Our target is a putative ketoacyl reductase from Actinomycetes.

Here is its sequence: MPTIAIVGAGPGLGLSIATVFGRHGFSVALVSRTQDTLDRLAAELGEEGIDAAGFAADITDRPSLVTAFARIEERYGPVDVLEFSPSPGMSPEAMVAPLDATVENIQPELDYYLYGGLAAAQQVLPDMIGRDSGALLFTTGGSSKNPLAGPPEFGNIAIATAALRAYVMKLNQVTAGTGVYAAHVPISTWIGAAGPESQADTIAEHYWDIYTRRDGAEHPYPAA

And here is the starting minibinder: SKKEKIREIVKEFLEEVKEIYEEYEDEEEDDEKDEKLEDAFIKMLSKLEPIDKEIAHEIAQYMPVLLRALKKGKEAVLDFVDKIVDKVEKSLQ

The predicted pose of the binder on its target:
């Protein structure tokens, strides 16, 4: 039975991705900071007959990720799909426009998006490469690909997620022709705000399409 | 024309924001007011989407700026509304 690990799991996109993959026979490992939230999401998935469990971790705390992924492997075996979709920060400290950016205030975005993405990938890549099998899907906002998209307050966020984007593009390049597939999914909308295509459930189907096709390093949503 | 429809939708949004503030004139901090302002923005996006998906999804990315402005108060929200008008007009050029 294949396993998806969703890092940054929440009630919006993360739950919808879990639902889509779970309906296709995946066991679901939900990873985020708050165990109570994860337990509620796992219970919702269980109501549909999906085998799901929460594994609390902080993506900026590497030992917690190591522990969580050891527990995932103990319960579900190898991770077949990693989906990394950190929640966007809404605090004034997270939404920093370029004229206000400093070496100091960009660090939390780098820690969260770039280093968090790398840390999550490190939990699964050695095993995926050894098995010659696996997929890694990295979700960001559209400003990672097009820094002129979205509000200027997505300054530090755009920089940090553009760095993660570069990592994913290079990862796709070096895994091309192997059983390991890496892709970047820049989402250029606000979930739930702009009609049917912005709904989390609709966006989640895009991830199943990406997983099954395994073609191309980058899959913007909405499609251009 | 498509541009005329988009401008009318934005104008309706501006009028709705004005009406909400008139309704809550004496209430500076009110969760119902904030919800109505969020709903007005979402309604504008829902009307834009079938006309021009690219504009609608681009403007949708400004939701967190609205959420932050709601916490700051009326002046910040009106500044947000001005930002939206300017962004839409630039997209129509």
């Amino acid at each position: 039975m294949p396993t998806i690990a969703i890092v940054g799991a929440g009630p919006g996109l993360g739950l919808s991705i879990a639902t889509v993959f779970g309906r296709h026979g995946f066991s679901v490992a939900l990873v985020s900071r708050t165990q109570d939230t994860l337990d509620r999401l796992a219970a919702e998935l269980g109501e549909e007959g999906i085998d799901a469990a929460g594994f609390a971790a902080d993506i900026t705390d590497r030992p917690s990720l190591v522990t969580a992924f050891a527990r995932i492997e103990e319960r579900y075996g190898p991770v077949d799909v990693l989906e990394f979709s950190p929640s966007p920060g809404m605090s004034p400290e997270a939404m920093v426009a370029p004229l206000d950016a400093t070496v100091e205030n960009i660090q939390p975005e780098l820690d969260y998006y770039l280093y968090g993405g790398l840390a999550a990938a490190q939990q699964v890549l050695p095993d995926m490469i050894g098995r010659d099998s696996g997929a890694l899907l990295f979700t960001t906002g559209g400003s990672s690909k097009n820094p002129l998209a979205g509000p200027p307050e997505f300054g530090n966020i755009a920089i940090a997620t553009a760095a993660l984007r570069a990592y994913v593009m290079k990862l796709n390049q070096v895994t091309a022709g192997t059983g390991v597939y890496a892709a970047h999914v820049p989402i250029s909308t606000w979930i739930g705000a702009a009609g049917p295509e912005s709904q989390a459930d609709t966006i989640a189907e895009h991830y199943w399409d990406i997983y099954t096709r395994r073609d191309g390093a980058e899959h913007p949503y909405p499609a251009a | 024309s498509k541009k005329e429809k988009i401008r009318e939708i934005v104008k309706e949004f501006l009028e709705e924001v004005k009406e909400i503030y008139e309704e809550y004139e004496d209430e500076e901090e009110d969760d119902e007011k904030d919800e109505k302002l969020e709903d007005a923005f979402i309604k504008m996006l829902s009307k834009l989407e079938p006309i021009d998906k690219e504009i609608a999804h681009e403007i949708a990315q400004y939701m967190p700026v609205l959420l932050r402005a709601l916490k700051k108060g009326k002046e910040a929200v009106l500044d947000f509304v001005d930002k939206i008008v300017d962004k839409v007009e630039k997209s129509l050029q």

Every structure and every verdict on binding here comes from prediction, not measurement.

## Round 1: L67M

L67M, in binder helix 3, leaves us with a predicted binder about as good as the start. Leucine has no lasting contact with the target, while methionine reaches target W190. That extra touch brings no evident benefit, so the starting design remains the current lead.

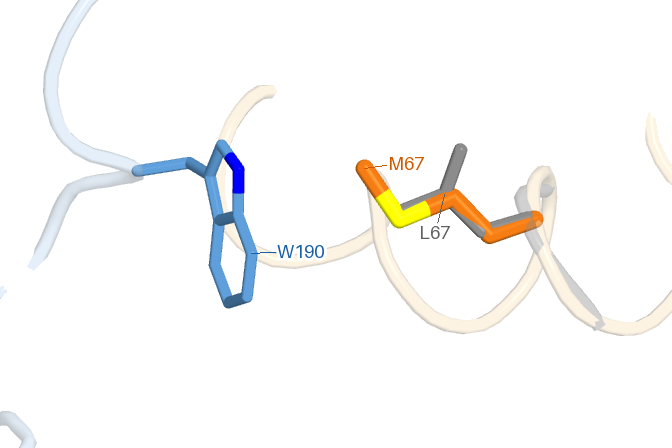
L67M beside target W190, with the old side chain gray, the new one orange and the target blue. Throughout, dashed lines are the polar contacts of just the one model drawn; the text goes by what most predictions agree on, which may be fewer bonds.

## Round 2: R68K

Think of R68K, next door, as roughly neutral for predicted binding. Arginine rests on target M95, hydrogen-bonds to its backbone and forms a salt bridge with E153. Lysine gives up those polar links and lies against target P92 and M95, apparently a fair trade. We keep arginine.

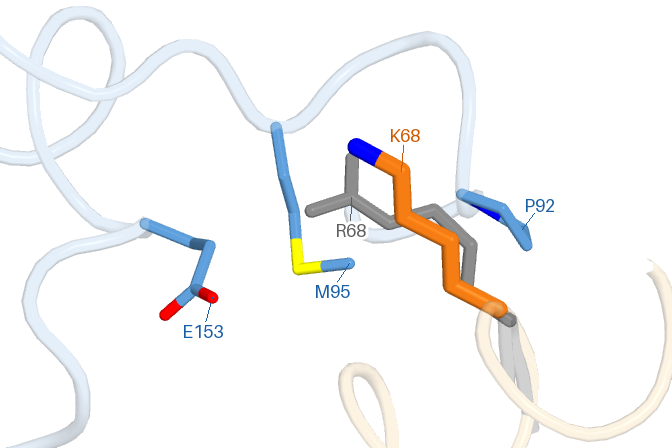
R68K with target P92, M95 and E153.

## Round 3: K83H

It seems from the prediction that the K83H variant binds far less strongly than the current lead. This helix 4 lysine forms a salt bridge with target E153. With histidine, the binder cannot be placed reliably. Histidine is shorter and mostly uncharged, so it probably cannot sustain that pairing.

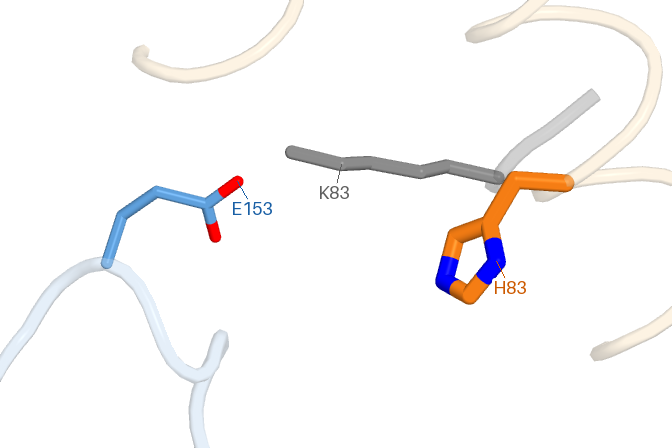
K83H and target E153.

## Round 4: L45Y

Our note on L45Y, in helix 2, is that it worsens predicted binding. Leucine lies against target A193 and A194. Tyrosine keeps only A193, and binder H57 loses its packing against target E197. The ring may be too bulky to settle beside this loop.

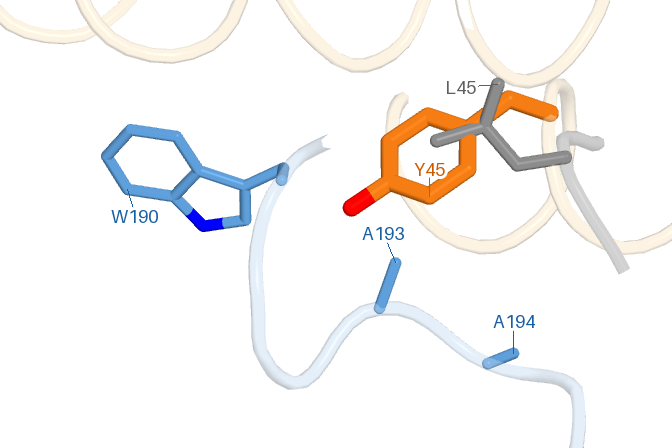
L45Y near target W190, A193 and A194.

## Round 5: Q61K

Q61K leaves the binder's modelled hold far looser than the current lead's. Glutamine, in helix 3, fits against target G150, S188 and T189. The lysine variant gives no trustworthy arrangement to inspect, but burying a positive charge among those uncharged loop residues would plausibly be costly.

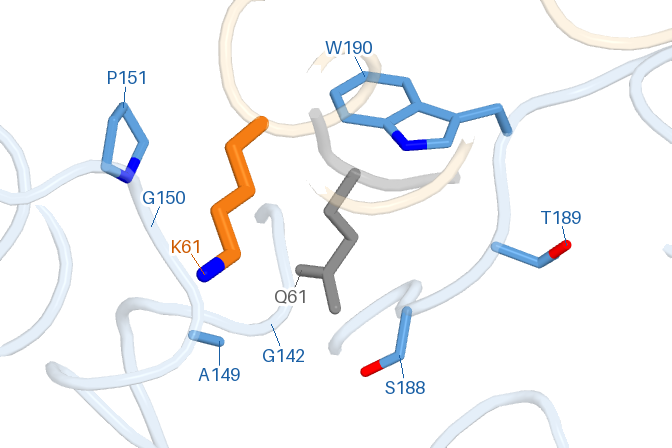
Q61K among target residues including G150, S188 and T189.

## Round 6: M63R

M63R leaves us with a far weaker predicted binder. Methionine extends from helix 3 to lie against target W190, a natural pairing of a flexible, greasy chain with an aromatic ring. With arginine the complex is too uncertain to read, so we can only infer that charge suits this spot poorly.

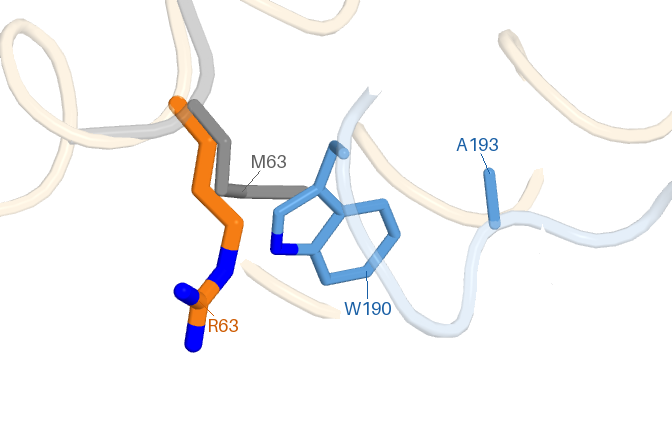
M63R with target W190 and A193.

## Round 7: E58S

Think of E58S, also in helix 3, as a downgrade to predicted binding. Glutamate rests on target A149 and hydrogen-bonds to the backbone of G150. Serine merely grazes A149, and binder Q61 loses touch with G150 too. Serine looks too short to anchor this loop.

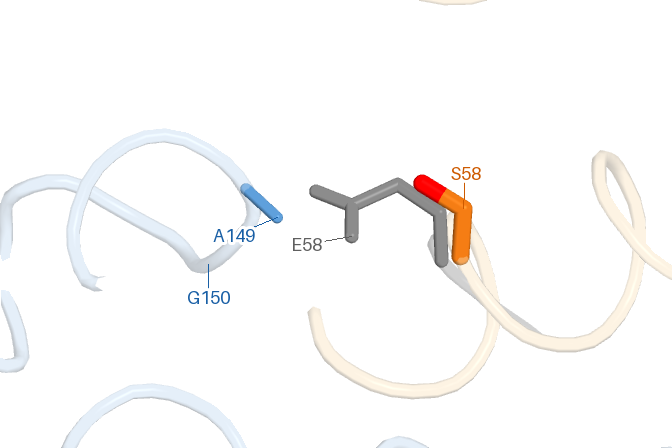
E58S beside target A149 and G150.

## Round 8: K83R

It seems that the K83R variant binds more strongly than the current lead, as modelled. Both side chains form a salt bridge with target E153, so the contacts alone don't explain the gain. Arginine's longer reach and broad charged tip may engage the carboxylate better. We carry K83R forward.

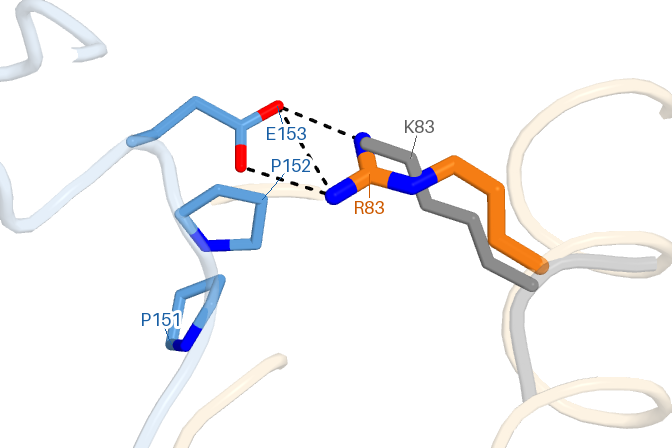
K83R with target P151, P152 and E153.

## Round 9: A60V

Our note on A60V, in helix 3, reads: much worse predicted binding. Alanine touches target W190, and valine adds A193 and A194. Binder L67 and R68 gain packing too. But binder H57 loses its hydrogen bond and packing with target T189, and binder E49 leaves target A194. The branched side chain probably wedges its neighbours out of position.

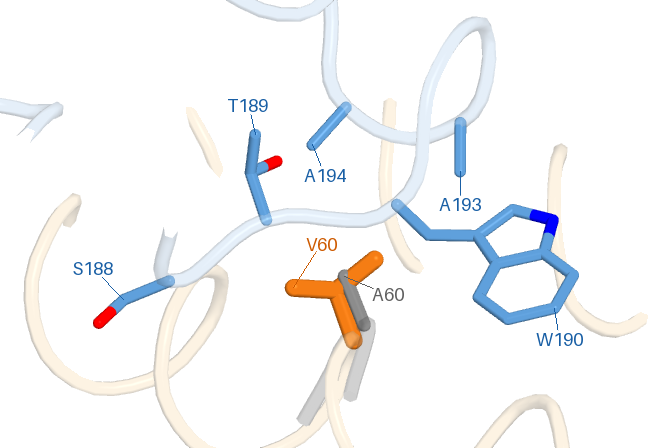
A60V among target T189, W190, A193 and A194.

## Round 10: I42V

I42V, in helix 2, leaves the computed hold about as it was. Isoleucine only brushes target A193, while the smaller valine settles against it. That closer fit seems to matter little, and we keep isoleucine.

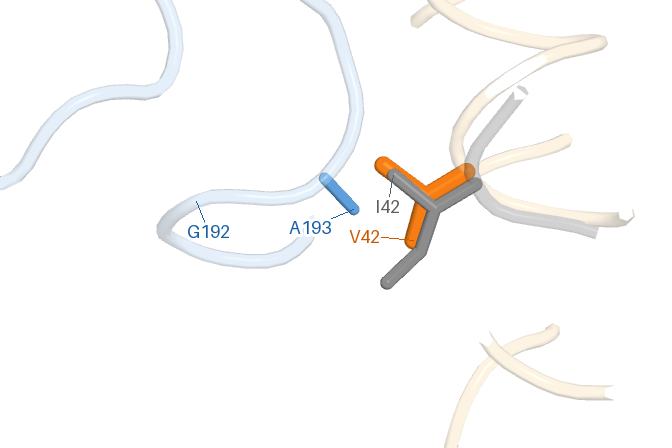
I42V near target G192 and A193.

## Round 11: Q61L

Q61L gives us a stronger predicted binder. Leucine retains glutamine's contacts with target G150, S188 and T189 and also reaches F154. Further along the helix, binder R68 gains packing and a backbone hydrogen bond with target P92, and binder K71 forms a salt bridge with target E93. Together with the lysine result, this suggests a site that prefers a nonpolar occupant. Q61L joins K83R in the current lead.

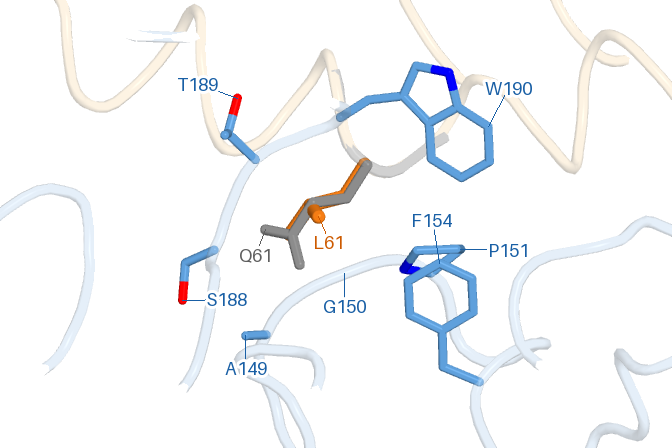
Q61L among target G150, F154, S188 and T189.

## Round 12: L45T

Think of L45T as an upgrade to predicted binding. Threonine trades leucine's packing against target A193 and A194 for a hydrogen bond to the A193 backbone. Binder K53 stops packing against target E197 but hydrogen-bonds to the backbone of A223, while binder A60 and L67 meet target A193 and P92, respectively. A compact polar residue may let this loop nestle in where tyrosine could not. We keep L45T.

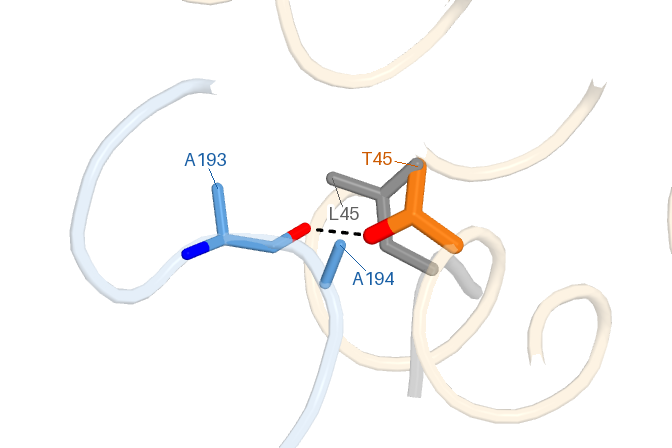
L45T beside target A193 and A194.

## Round 13: R68G

The R68G variant seems, by prediction, to bind less strongly than the current lead. Arginine now lies against target P92 and M95 and hydrogen-bonds to their backbones. Glycine has no side chain to do either job, and binder V65 also loses target M95. This loop is presumably left with too little support.

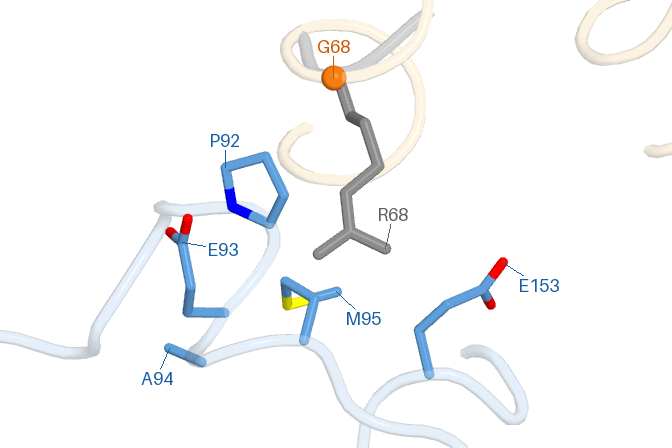
R68G with target P92, E93, A94, M95 and E153.

## Round 14: A60V

Our note on A60V, now tried on the updated lead, is again much worse predicted binding. Alanine touches target A193, and valine adds T189, W190 and A194. This time binder L61 loses target F154, and binder K53 loses its hydrogen bond to target A223. Different neighbours suffer, but the likely lesson is the same: extra bulk here disturbs the surrounding fit.

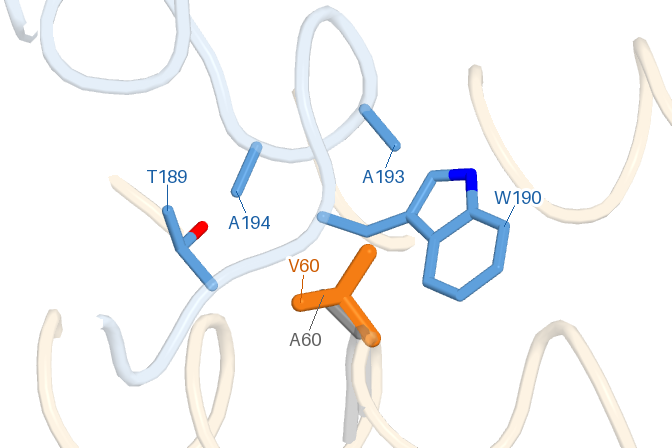
A60V with target T189, W190, A193 and A194.

## Round 15: E58H

E58H leaves the expected hold looser than the current lead's. Histidine keeps glutamate's packing against target A149 but loses the G150 backbone hydrogen bond. Binder T45 gains target A194, while binder K53, V65 and L67 all shed contacts. Serine lacks that same bond to G150, which points to glutamate's carboxylate as the useful feature.

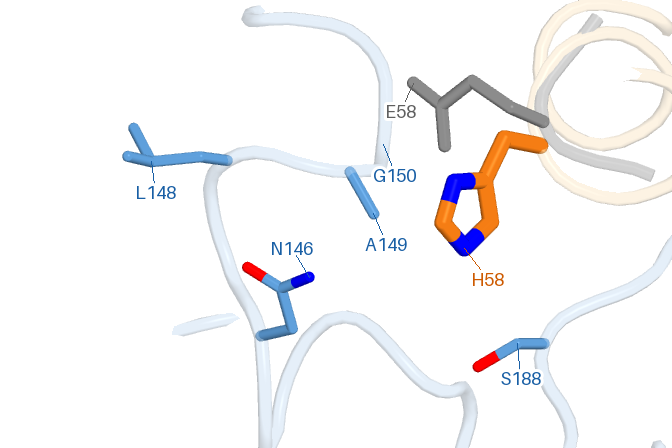
E58H near target L148, A149 and G150.

## Round 16: R68Y

R68Y leaves us with a weaker predicted binder. Tyrosine still covers target P92 and M95, without arginine's backbone hydrogen bonds. Nearby packing rearranges, and the salt bridge from binder K71 to target E93 disappears. Lysine also lacks such hydrogen bonds yet is tolerated in the starting design, so flexibility and positive charge may be what tyrosine is missing. Arginine stays.

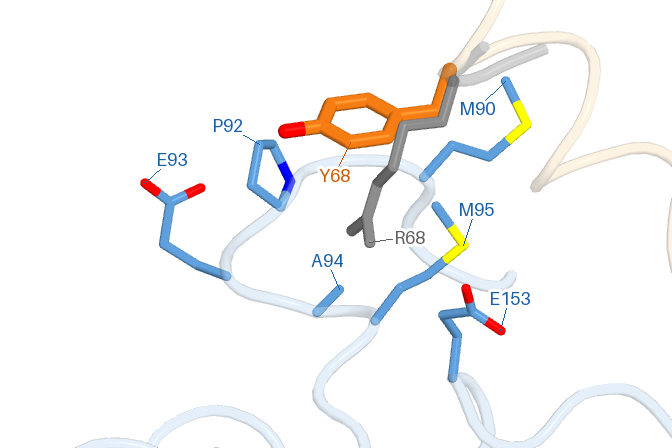
R68Y with target M90, P92, E93 and M95.

## The design and its target

The best design carries K83R, Q61L and L45T, and is predicted to bind far better than the start, with a confidently modelled interface.

Here is its sequence: SKKEKIREIVKEFLEEVKEIYEEYEDEEEDDEKDEKLEDAFIKMTSKLEPIDKEIAHEIALYMPVLLRALKKGKEAVLDFVDRIVDKVEKSLQ

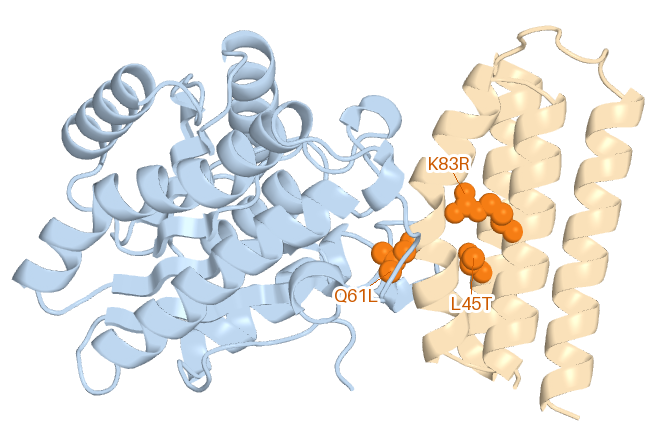
The final complex, with the target pale blue, the binder pale orange and the mutated side chains as orange spheres.

So what does this target want? The predictions favor a binder whose helix 3 lies across the target's loops, with nonpolar side chains in the middle: L61 against target F154, M63 against W190, and P64 against both. Position 60 does best kept small, even though valine touches more of the target.

Around that centre, they favor well-placed polar groups: threonine at binder position 45 for the target's A193 backbone, glutamate at 58 for the G150 backbone, arginine at 83 for E153, and a long, positive side chain at 68 for P92 and M95. Binder H57, K53 and K71 add modelled links to target T189, E197 and E93, respectively, though none is tested by mutation. Binder positions 42 and 67 tolerate the conservative swaps tried.

The predictions argue most strongly against positive charge at 61 or 63, valine at 60 and histidine at 83. They also disfavor tyrosine at 45, glycine or tyrosine at 68, and replacements at 58 that give up the hydrogen bond to the target's backbone.